# What the Holliday Junction Resolvase Surface Asks of an Antibody

The target is a bacterial Holliday junction resolvase, with this sequence: MSGKRSRTKGAVGQTAVKNMLLDRDWRVAQLTAGVKSEDILAIDPSGKEWSVEVKNCASILPAHKKQAMEQAEKRGRPWMLVSKLSGTSSWVVQRQGVLPDIWR

The starting antibody is given as heavy chain then light chain, each numbered sequentially from its first residue: VH: EVQLVESGGGLVQPGGSLRLSCAASGFTFSKYWIHWVRQAPGKGLEWVASIRPARGSIYYADSVKGRFTISADTSKNTAYLQMNSLRAEDTAVYYCARDNVYHEIAYWGQGTLVTVSS VL: DIQMTQSPSSLSASVGDRVTITCRASQSIYDFLAWYQQKPGKAPKLLIYSATSLQSGVPSRFSGSRSGTDFTLTISSLQPEDFATYYCQQYRSTVLTFGQGTKVEIK

Everything below, structures and outcomes alike, is computed rather than measured: binding is predicted from how a model scores the interface.

## 1. Heavy-chain R52N with light-chain R92N

Does pairing heavy-chain R52N with light-chain R92N compromise recognition of the target?

Yes, predicted recognition is badly compromised, so the starting design remains the parent. In CDR-H2, heavy-chain R52 hydrogen-bonds to the backbone of target D23, packs against D23 and forms a salt bridge with D25. In CDR-L3, light-chain R92 packs on I43, hydrogen-bonds to the backbone of G47 and pairs with E49. The model cannot place either asparagine with confidence. Losing two positive charges that face acids is a likely reason, though the round cannot separate them.

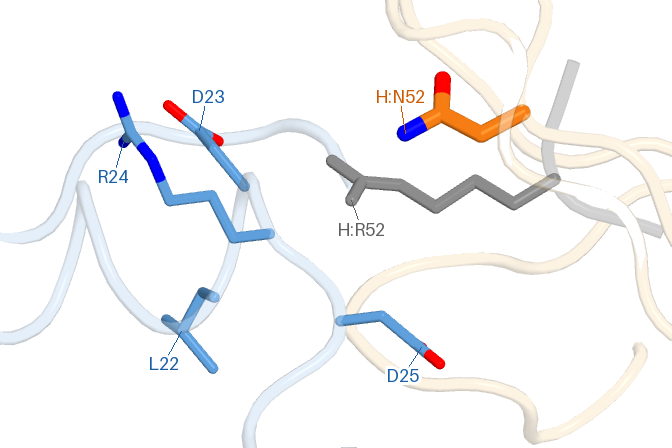
Heavy-chain R52N beside target L22, D23, R24 and D25, with the old side chain gray, the new one orange and the target's residues blue. Here and below, any dashes link polar atoms that lie close in one sampled model; a bond that most other predictions lack is treated as absent in the text.

## 2. Light-chain Y91T with light-chain R92N

With respect to the target, would you kindly let me know whether the light-chain Y91T and R92N variant is predicted to be an improvement on the parent?

No, it is predicted to be a large step backward, and the parent stays as it was. Both mutations sit in CDR-L3. Y91 reaches target R27 through its own backbone, while R92 makes the I43, G47 and E49 contacts described above. Neither replacement gets a reliable position. Neutral N92 cannot form a salt bridge with E49, which may contribute, but Y91T changes at the same time and its share is unknown.

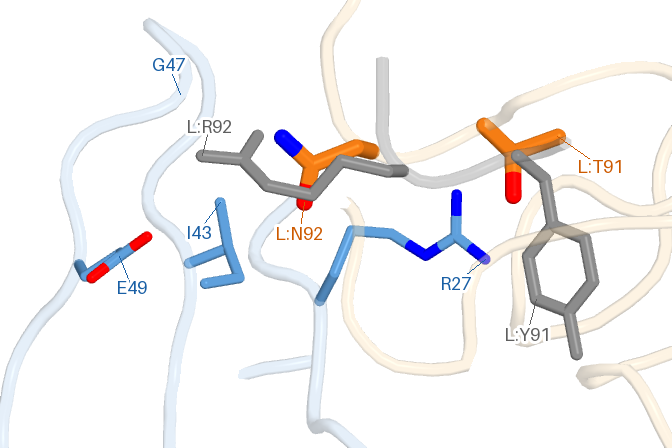
Light-chain R92N and Y91T beside target R27, I43, G47 and E49.

## 3. Heavy-chain R52E with light-chain D31E

With respect to the target, does the variant with heavy-chain R52E and light-chain D31E bind more tightly than the parent?

No; predicted binding is far weaker, and neither mutation is kept. R52E replaces a positive side chain with a negative one beside target D23 and D25, where repulsion is the likely trouble. Light-chain D31, in CDR-L1, has only marginal contact with Q30 in the parent, and E31 keeps its charge. Neither new residue has a dependable modelled placement, so the contribution of D31E remains open.

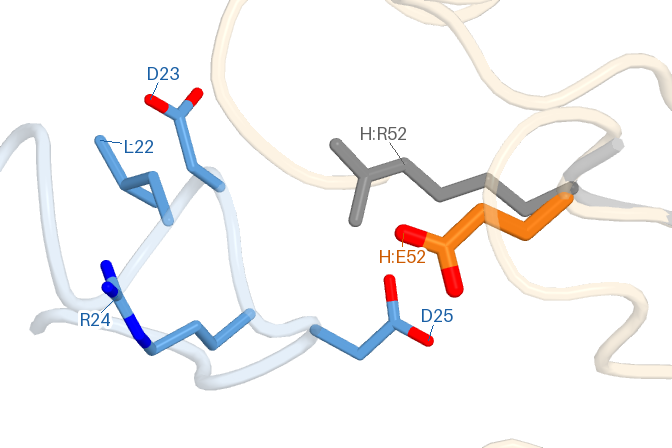
Heavy-chain R52E laid onto the earlier design's pose, beside target L22, D23, R24 and D25.

## 4. Light-chain R92K

What's the predicted binding verdict on light-chain R92K?

Favorable: stronger binding is predicted, and K92 enters the parent. This CDR-L3 mutation stands alone, so the gain belongs to it. Lysine keeps the packing on target I43 and the salt bridge with E49, but gives up arginine's hydrogen bond to the backbone of G47. The retained positive charge suits E49; why lysine should surpass arginine is not explained by these contacts.

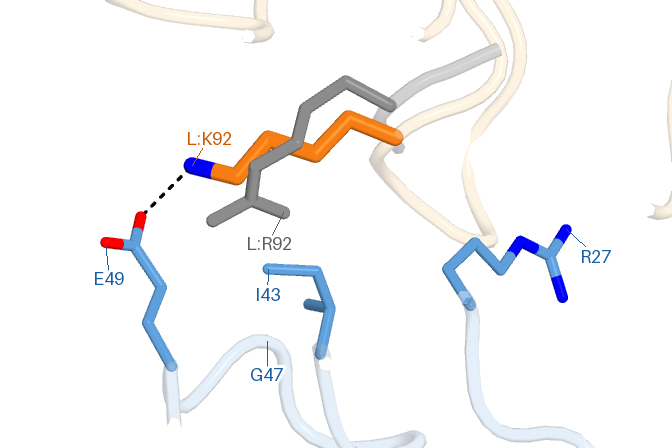
Light-chain R92K beside target R27, I43, G47 and E49.

## 5. Heavy-chain W33F with light-chain F32L

Does combining heavy-chain W33F with light-chain F32L reduce the binder's affinity for the target?

No, predicted affinity seems to increase, and both mutations join the parent. In CDR-H1, F33 still packs on target D25, as W33 did. In CDR-L1, F32 touches R27, V28, A29 and I43, whereas L32 keeps only R27. Elsewhere, heavy-chain R52 adds a salt bridge with D23, and light-chain Y30 packs on A29 but loses its hydrogen bond to R77. The smaller side chains may let neighbors resettle, but the round does not show which one helps.

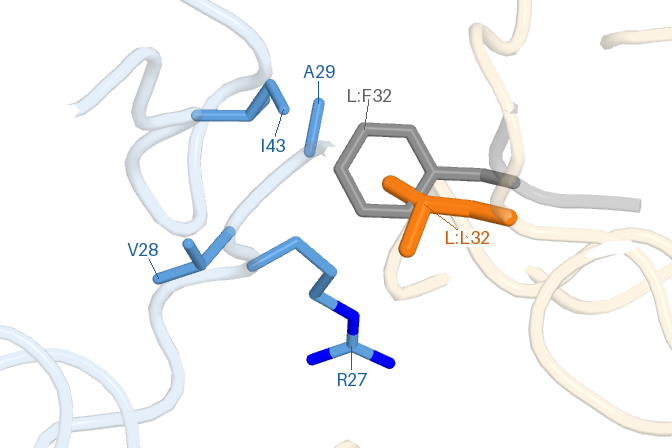
Light-chain F32L beside target R27, V28, A29 and I43.

## 6. Heavy-chain S57N with light-chain D31Y

If the binder carried heavy-chain S57N and light-chain D31Y, would its binding to the target get stronger?

No, it is predicted to weaken greatly instead, so the parent keeps S57 and D31. In CDR-H2, N57 preserves serine's hydrogen bond to target D25 and adds packing there. Heavy-chain Y59 also gains a hydrogen bond to D25. In CDR-L1, Y31 still packs on Q30 but loses aspartate's hydrogen bond to the Q30 backbone. That loss may matter, yet it hardly seems enough to explain so large a drop.

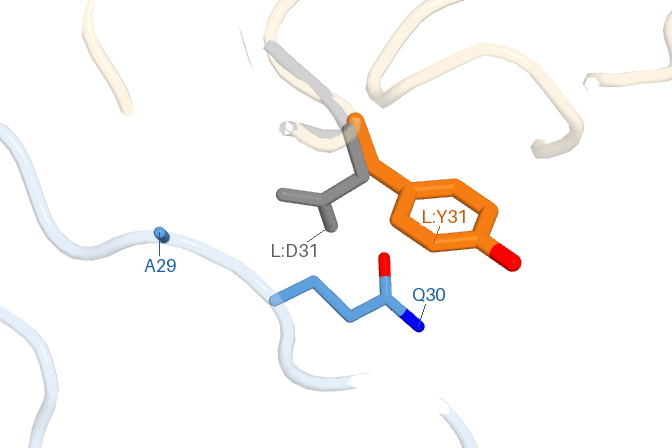
Light-chain D31Y beside target A29 and Q30.

## 7. Heavy-chain F33L with heavy-chain S57T

Does heavy-chain F33L together with S57T compromise recognition of the target?

No, predicted recognition is essentially unaffected, and the parent is unchanged. L33 continues to pack on target D25, and T57 retains the hydrogen bond to D25 made by serine. Heavy-chain R55 also gains a salt bridge with D23 and a hydrogen bond to its backbone, while Y59 hydrogen-bonds to D25. The close match in size and polarity between serine and threonine plausibly helps preserve this region, though the added contacts bring no clear predicted benefit.

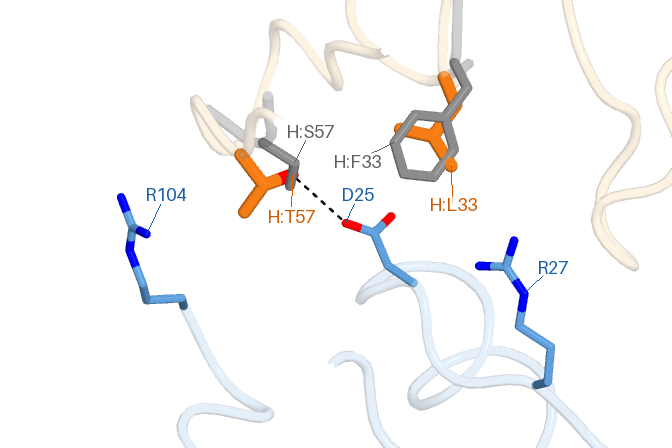
Heavy-chain F33L and S57T beside target D25, R27 and R104.

## 8. Light-chain Y30D with light-chain S93D

With respect to the target, would you kindly let me know whether the light-chain Y30D and S93D variant is predicted to be an improvement on the parent?

No, a large step backward is predicted, and the parent stands. In CDR-L1, Y30 packs on target A29, L41 and E49 and hydrogen-bonds to E49. Light-chain S93, in CDR-L3, only grazes R27. The model finds no trustworthy placement for either aspartate. Putting a negative charge at position 30, near E49, is a plausible source of repulsion, but S93D is not tested separately.

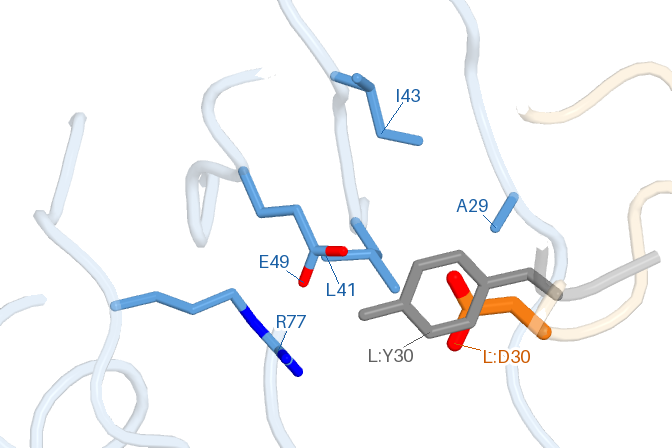
Light-chain Y30D beside target A29, L41, I43, E49 and R77.

## 9. Light-chain L96D

With respect to the target, does the light-chain L96D variant bind more tightly than the parent?

No, predicted binding is essentially unchanged, so L96 stays in the parent. This CDR-L3 residue makes only slight contact with target R27, and D96 does the same. Heavy-chain Y59 gains a hydrogen bond to D25, and light-chain K92 adds packing on E49. With so little contact at position 96 itself, a small effect is unsurprising, even though aspartate is charged and leucine is not.

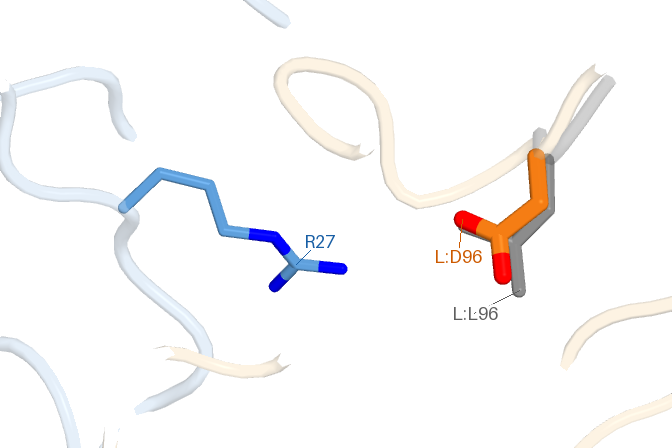
Light-chain L96D beside target R27.

## 10. Heavy-chain F33Y with heavy-chain H103V

What's the predicted binding verdict on heavy-chain F33Y combined with H103V?

Unfavorable: weaker binding is predicted, and neither mutation is retained. Y33 keeps the packing on target D25 and adds a hydrogen bond to it. In CDR-H3, H103 hydrogen-bonds to the backbones of L22 and W26 and packs on L22 and R27; V103 keeps little more than a touch on L22. Valine's side chain cannot make hydrogen bonds, a likely liability here. Light-chain packing on R27 and P45 also disappears, so the blame remains unassigned.

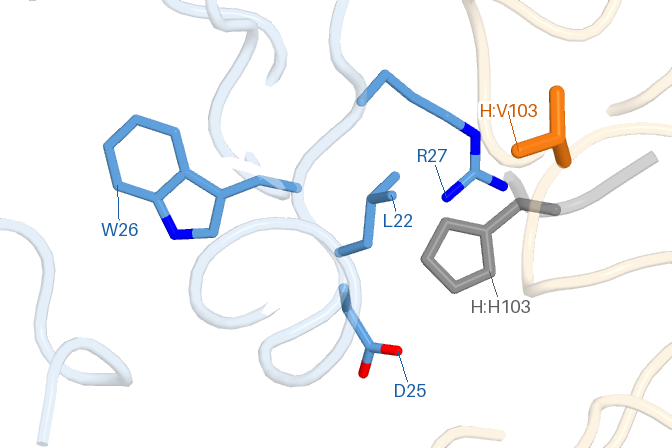
Heavy-chain H103V beside target L22, D25, W26 and R27.

## 11. Heavy-chain F33N with light-chain L32I

Does heavy-chain F33N with light-chain L32I reduce the binder's affinity for the target?

No, predicted affinity seems steady, and the parent carries on unchanged. N33 exchanges phenylalanine's packing on target D25 for a hydrogen bond to the same residue. I32, similar to leucine in size and character, packs on R27 and also A29. Heavy-chain R55 gains a salt bridge with D23, while R52 loses its hydrogen bond to the L22 backbone. These exchanges may roughly offset one another.

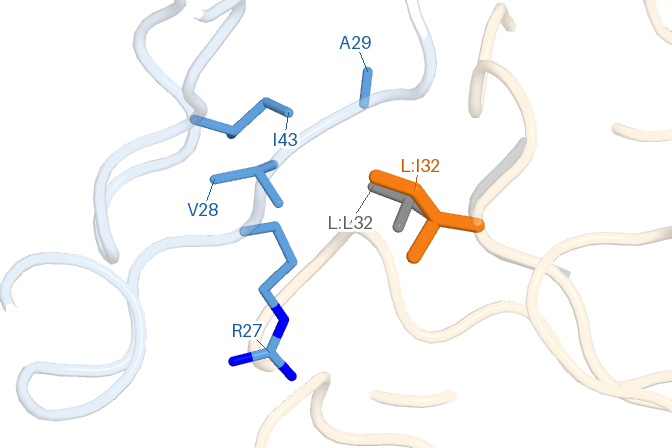
Light-chain L32I beside target R27, V28, A29 and I43.

## 12. Light-chain Y30F with light-chain L32E

If the binder carried light-chain Y30F and L32E, would its binding to the target get stronger?

No, it is predicted to weaken greatly instead, and the parent keeps Y30 and L32. Both residues lie in CDR-L1. F30 lacks the hydroxyl group with which tyrosine can hydrogen-bond to target E49, while L32E replaces a hydrophobic side chain that packs on R27. The modelled positions of both new residues are too uncertain to interpret. Losing polarity at position 30 may hurt, but the round cannot distinguish that from the effect of E32.

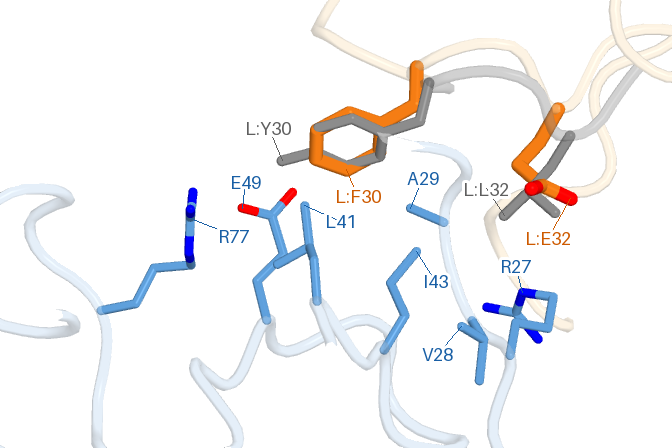
Light-chain Y30F and L32E beside target R27, V28, A29, L41, I43, E49 and R77.

## 13. Light-chain L32Y with light-chain L96K

Does light-chain L32Y together with L96K compromise recognition of the target?

Yes, predicted recognition is badly compromised, and neither mutation is adopted. Y32 keeps leucine's packing on target R27 and adds a hydrogen bond to the V28 backbone. K96, however, places a positive charge near the positive R27, a plausible source of repulsion. Across the interface, heavy-chain R52 loses its hydrogen bond to the L22 backbone and its packing on D23. The two mutations are not separated.

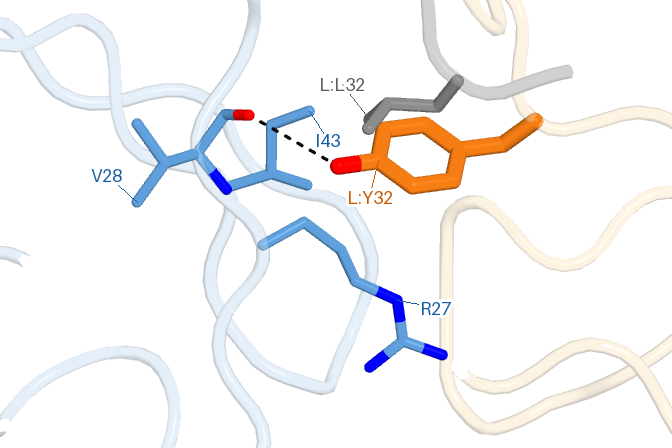
Light-chain L32Y beside target R27, V28 and I43.

## 14. Light-chain S50G with light-chain T94V

With respect to the target, would you kindly let me know whether the light-chain S50G and T94V variant is predicted to be an improvement on the parent?

No, the two are predicted to be roughly equal, so the parent remains. In CDR-L2, S50 has only a faint contact with target Q30, and G50 has no lasting one. In CDR-L3, V94 packs on P45 just as T94 does. Threonine and valine are similar in size, which fits the preserved packing.

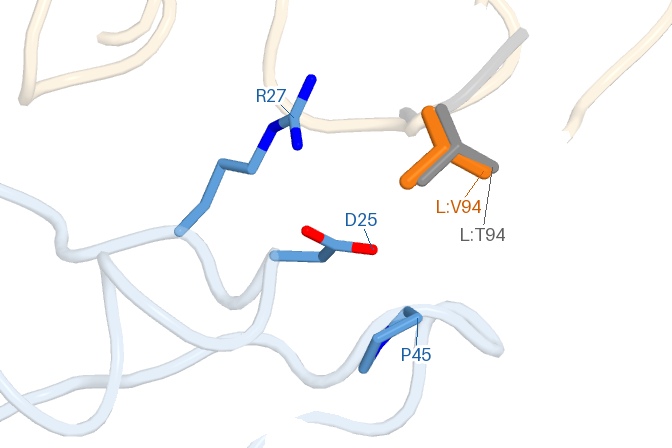
Light-chain T94V beside target D25, R27 and P45.

## 15. Heavy-chain Y102R with light-chain Y30R

With respect to the target, does the variant with heavy-chain Y102R and light-chain Y30R bind more tightly than the parent?

Yes, it is predicted to bind more tightly, and both mutations enter the parent. In CDR-H3, R102 nearly abandons tyrosine's packing on target L22. In CDR-L1, R30 keeps packing on A29 and L41 and exchanges tyrosine's hydrogen bond to E49 for a salt bridge, despite sitting near the like-charged R77. Light-chain T94 also gains a hydrogen bond to the P45 backbone. The new charge pairing may help, but the gain belongs to the pair.

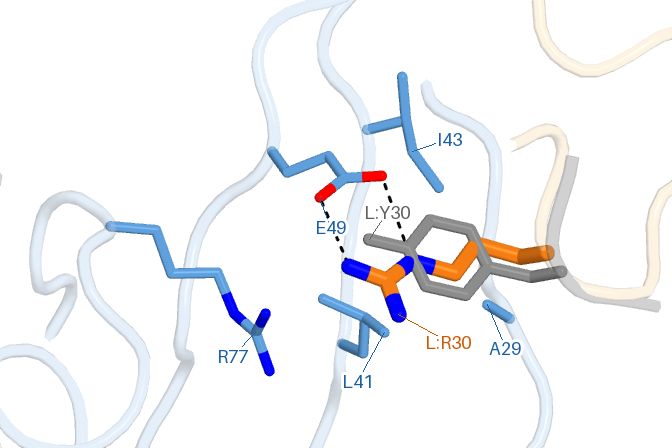
Light-chain Y30R beside target A29, L41, I43, E49 and R77.

## 16. Heavy-chain R52Y with light-chain R30Y

What's the predicted binding verdict on heavy-chain R52Y combined with light-chain R30Y?

Unfavorable: weaker binding is predicted, and the parent keeps both arginines. Y52 still packs on and hydrogen-bonds to target D23, but loses the salt bridges with D23 and D25 and the hydrogen bond to the L22 backbone. Y30 returns to packing on A29, L41 and E49, with a hydrogen bond to E49 in place of the salt bridge. Both changes remove a positive charge facing acids, a likely reason, though their shares are unknown.

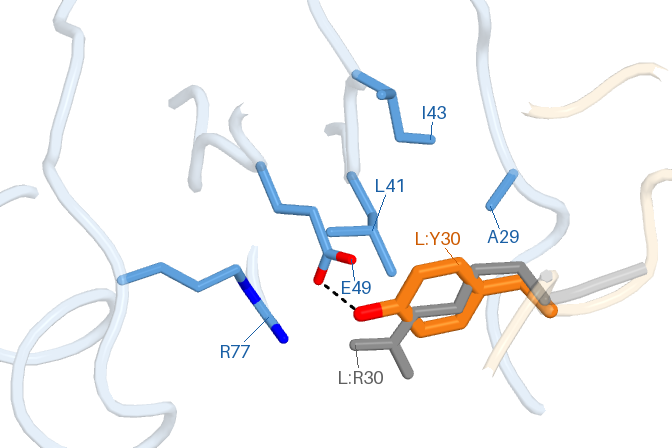
Light-chain R30Y beside target A29, L41, I43, E49 and R77.

## What this target wants from a binder

The best design overall is the one from round 15, predicted to be far better than the start. It carries heavy-chain F33 and R102 and light-chain R30, L32 and K92: VH: EVQLVESGGGLVQPGGSLRLSCAASGFTFSKYFIHWVRQAPGKGLEWVASIRPARGSIYYADSVKGRFTISADTSKNTAYLQMNSLRAEDTAVYYCARDNVRHEIAYWGQGTLVTVSS VL: DIQMTQSPSSLSASVGDRVTITCRASQSIRDLLAWYQQKPGKAPKLLIYSATSLQSGVPSRFSGSRSGTDFTLTISSLQPEDFATYYCQQYKSTVLTFGQGTKVEIK

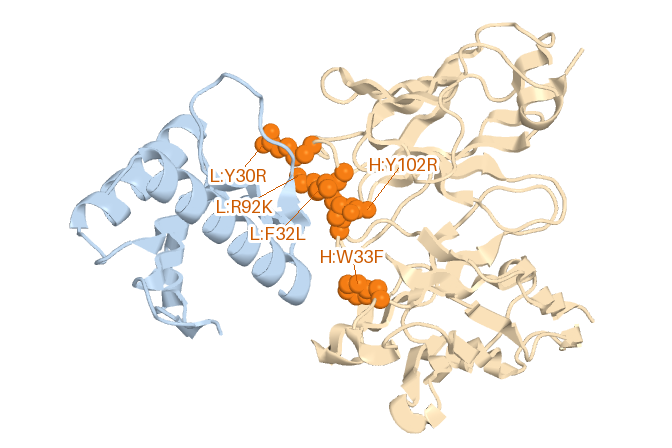
The whole final complex, with the target pale blue, the binder pale orange and the side chains that differ from the start shown as orange spheres.

The predictions favor positive side chains facing the target's acids. Heavy-chain R52 serves D23 and D25; asparagine, glutamate and tyrosine there all appear in weaker variants, though always with a second mutation. At light-chain 92, lysine facing E49 is the clearest lesson, because it was tested alone; asparagine fell far behind in two pairs. At light-chain 30, arginine looks promising and tyrosine workable, while aspartate and phenylalanine appear only in pairs that fared far worse.

Other positions call for fit or polarity. Heavy-chain 33 tolerates phenylalanine, leucine or asparagine against D25, and serine or threonine suits heavy-chain 57. Heavy-chain H103 is worth keeping for its polar contacts with the L22 and W26 backbones, and light-chain D31 for its link to the Q30 backbone, although neither was tested alone. Leucine or isoleucine suits light-chain 32 beside R27.

What the predictions advise against is negative charge near D23, D25 or E49, and, more tentatively, added positive charge at light-chain 96 near R27. Light-chain 50, 94 and 96 have tolerated some changes without a clear gain, so they look like lesser priorities than the charged contacts.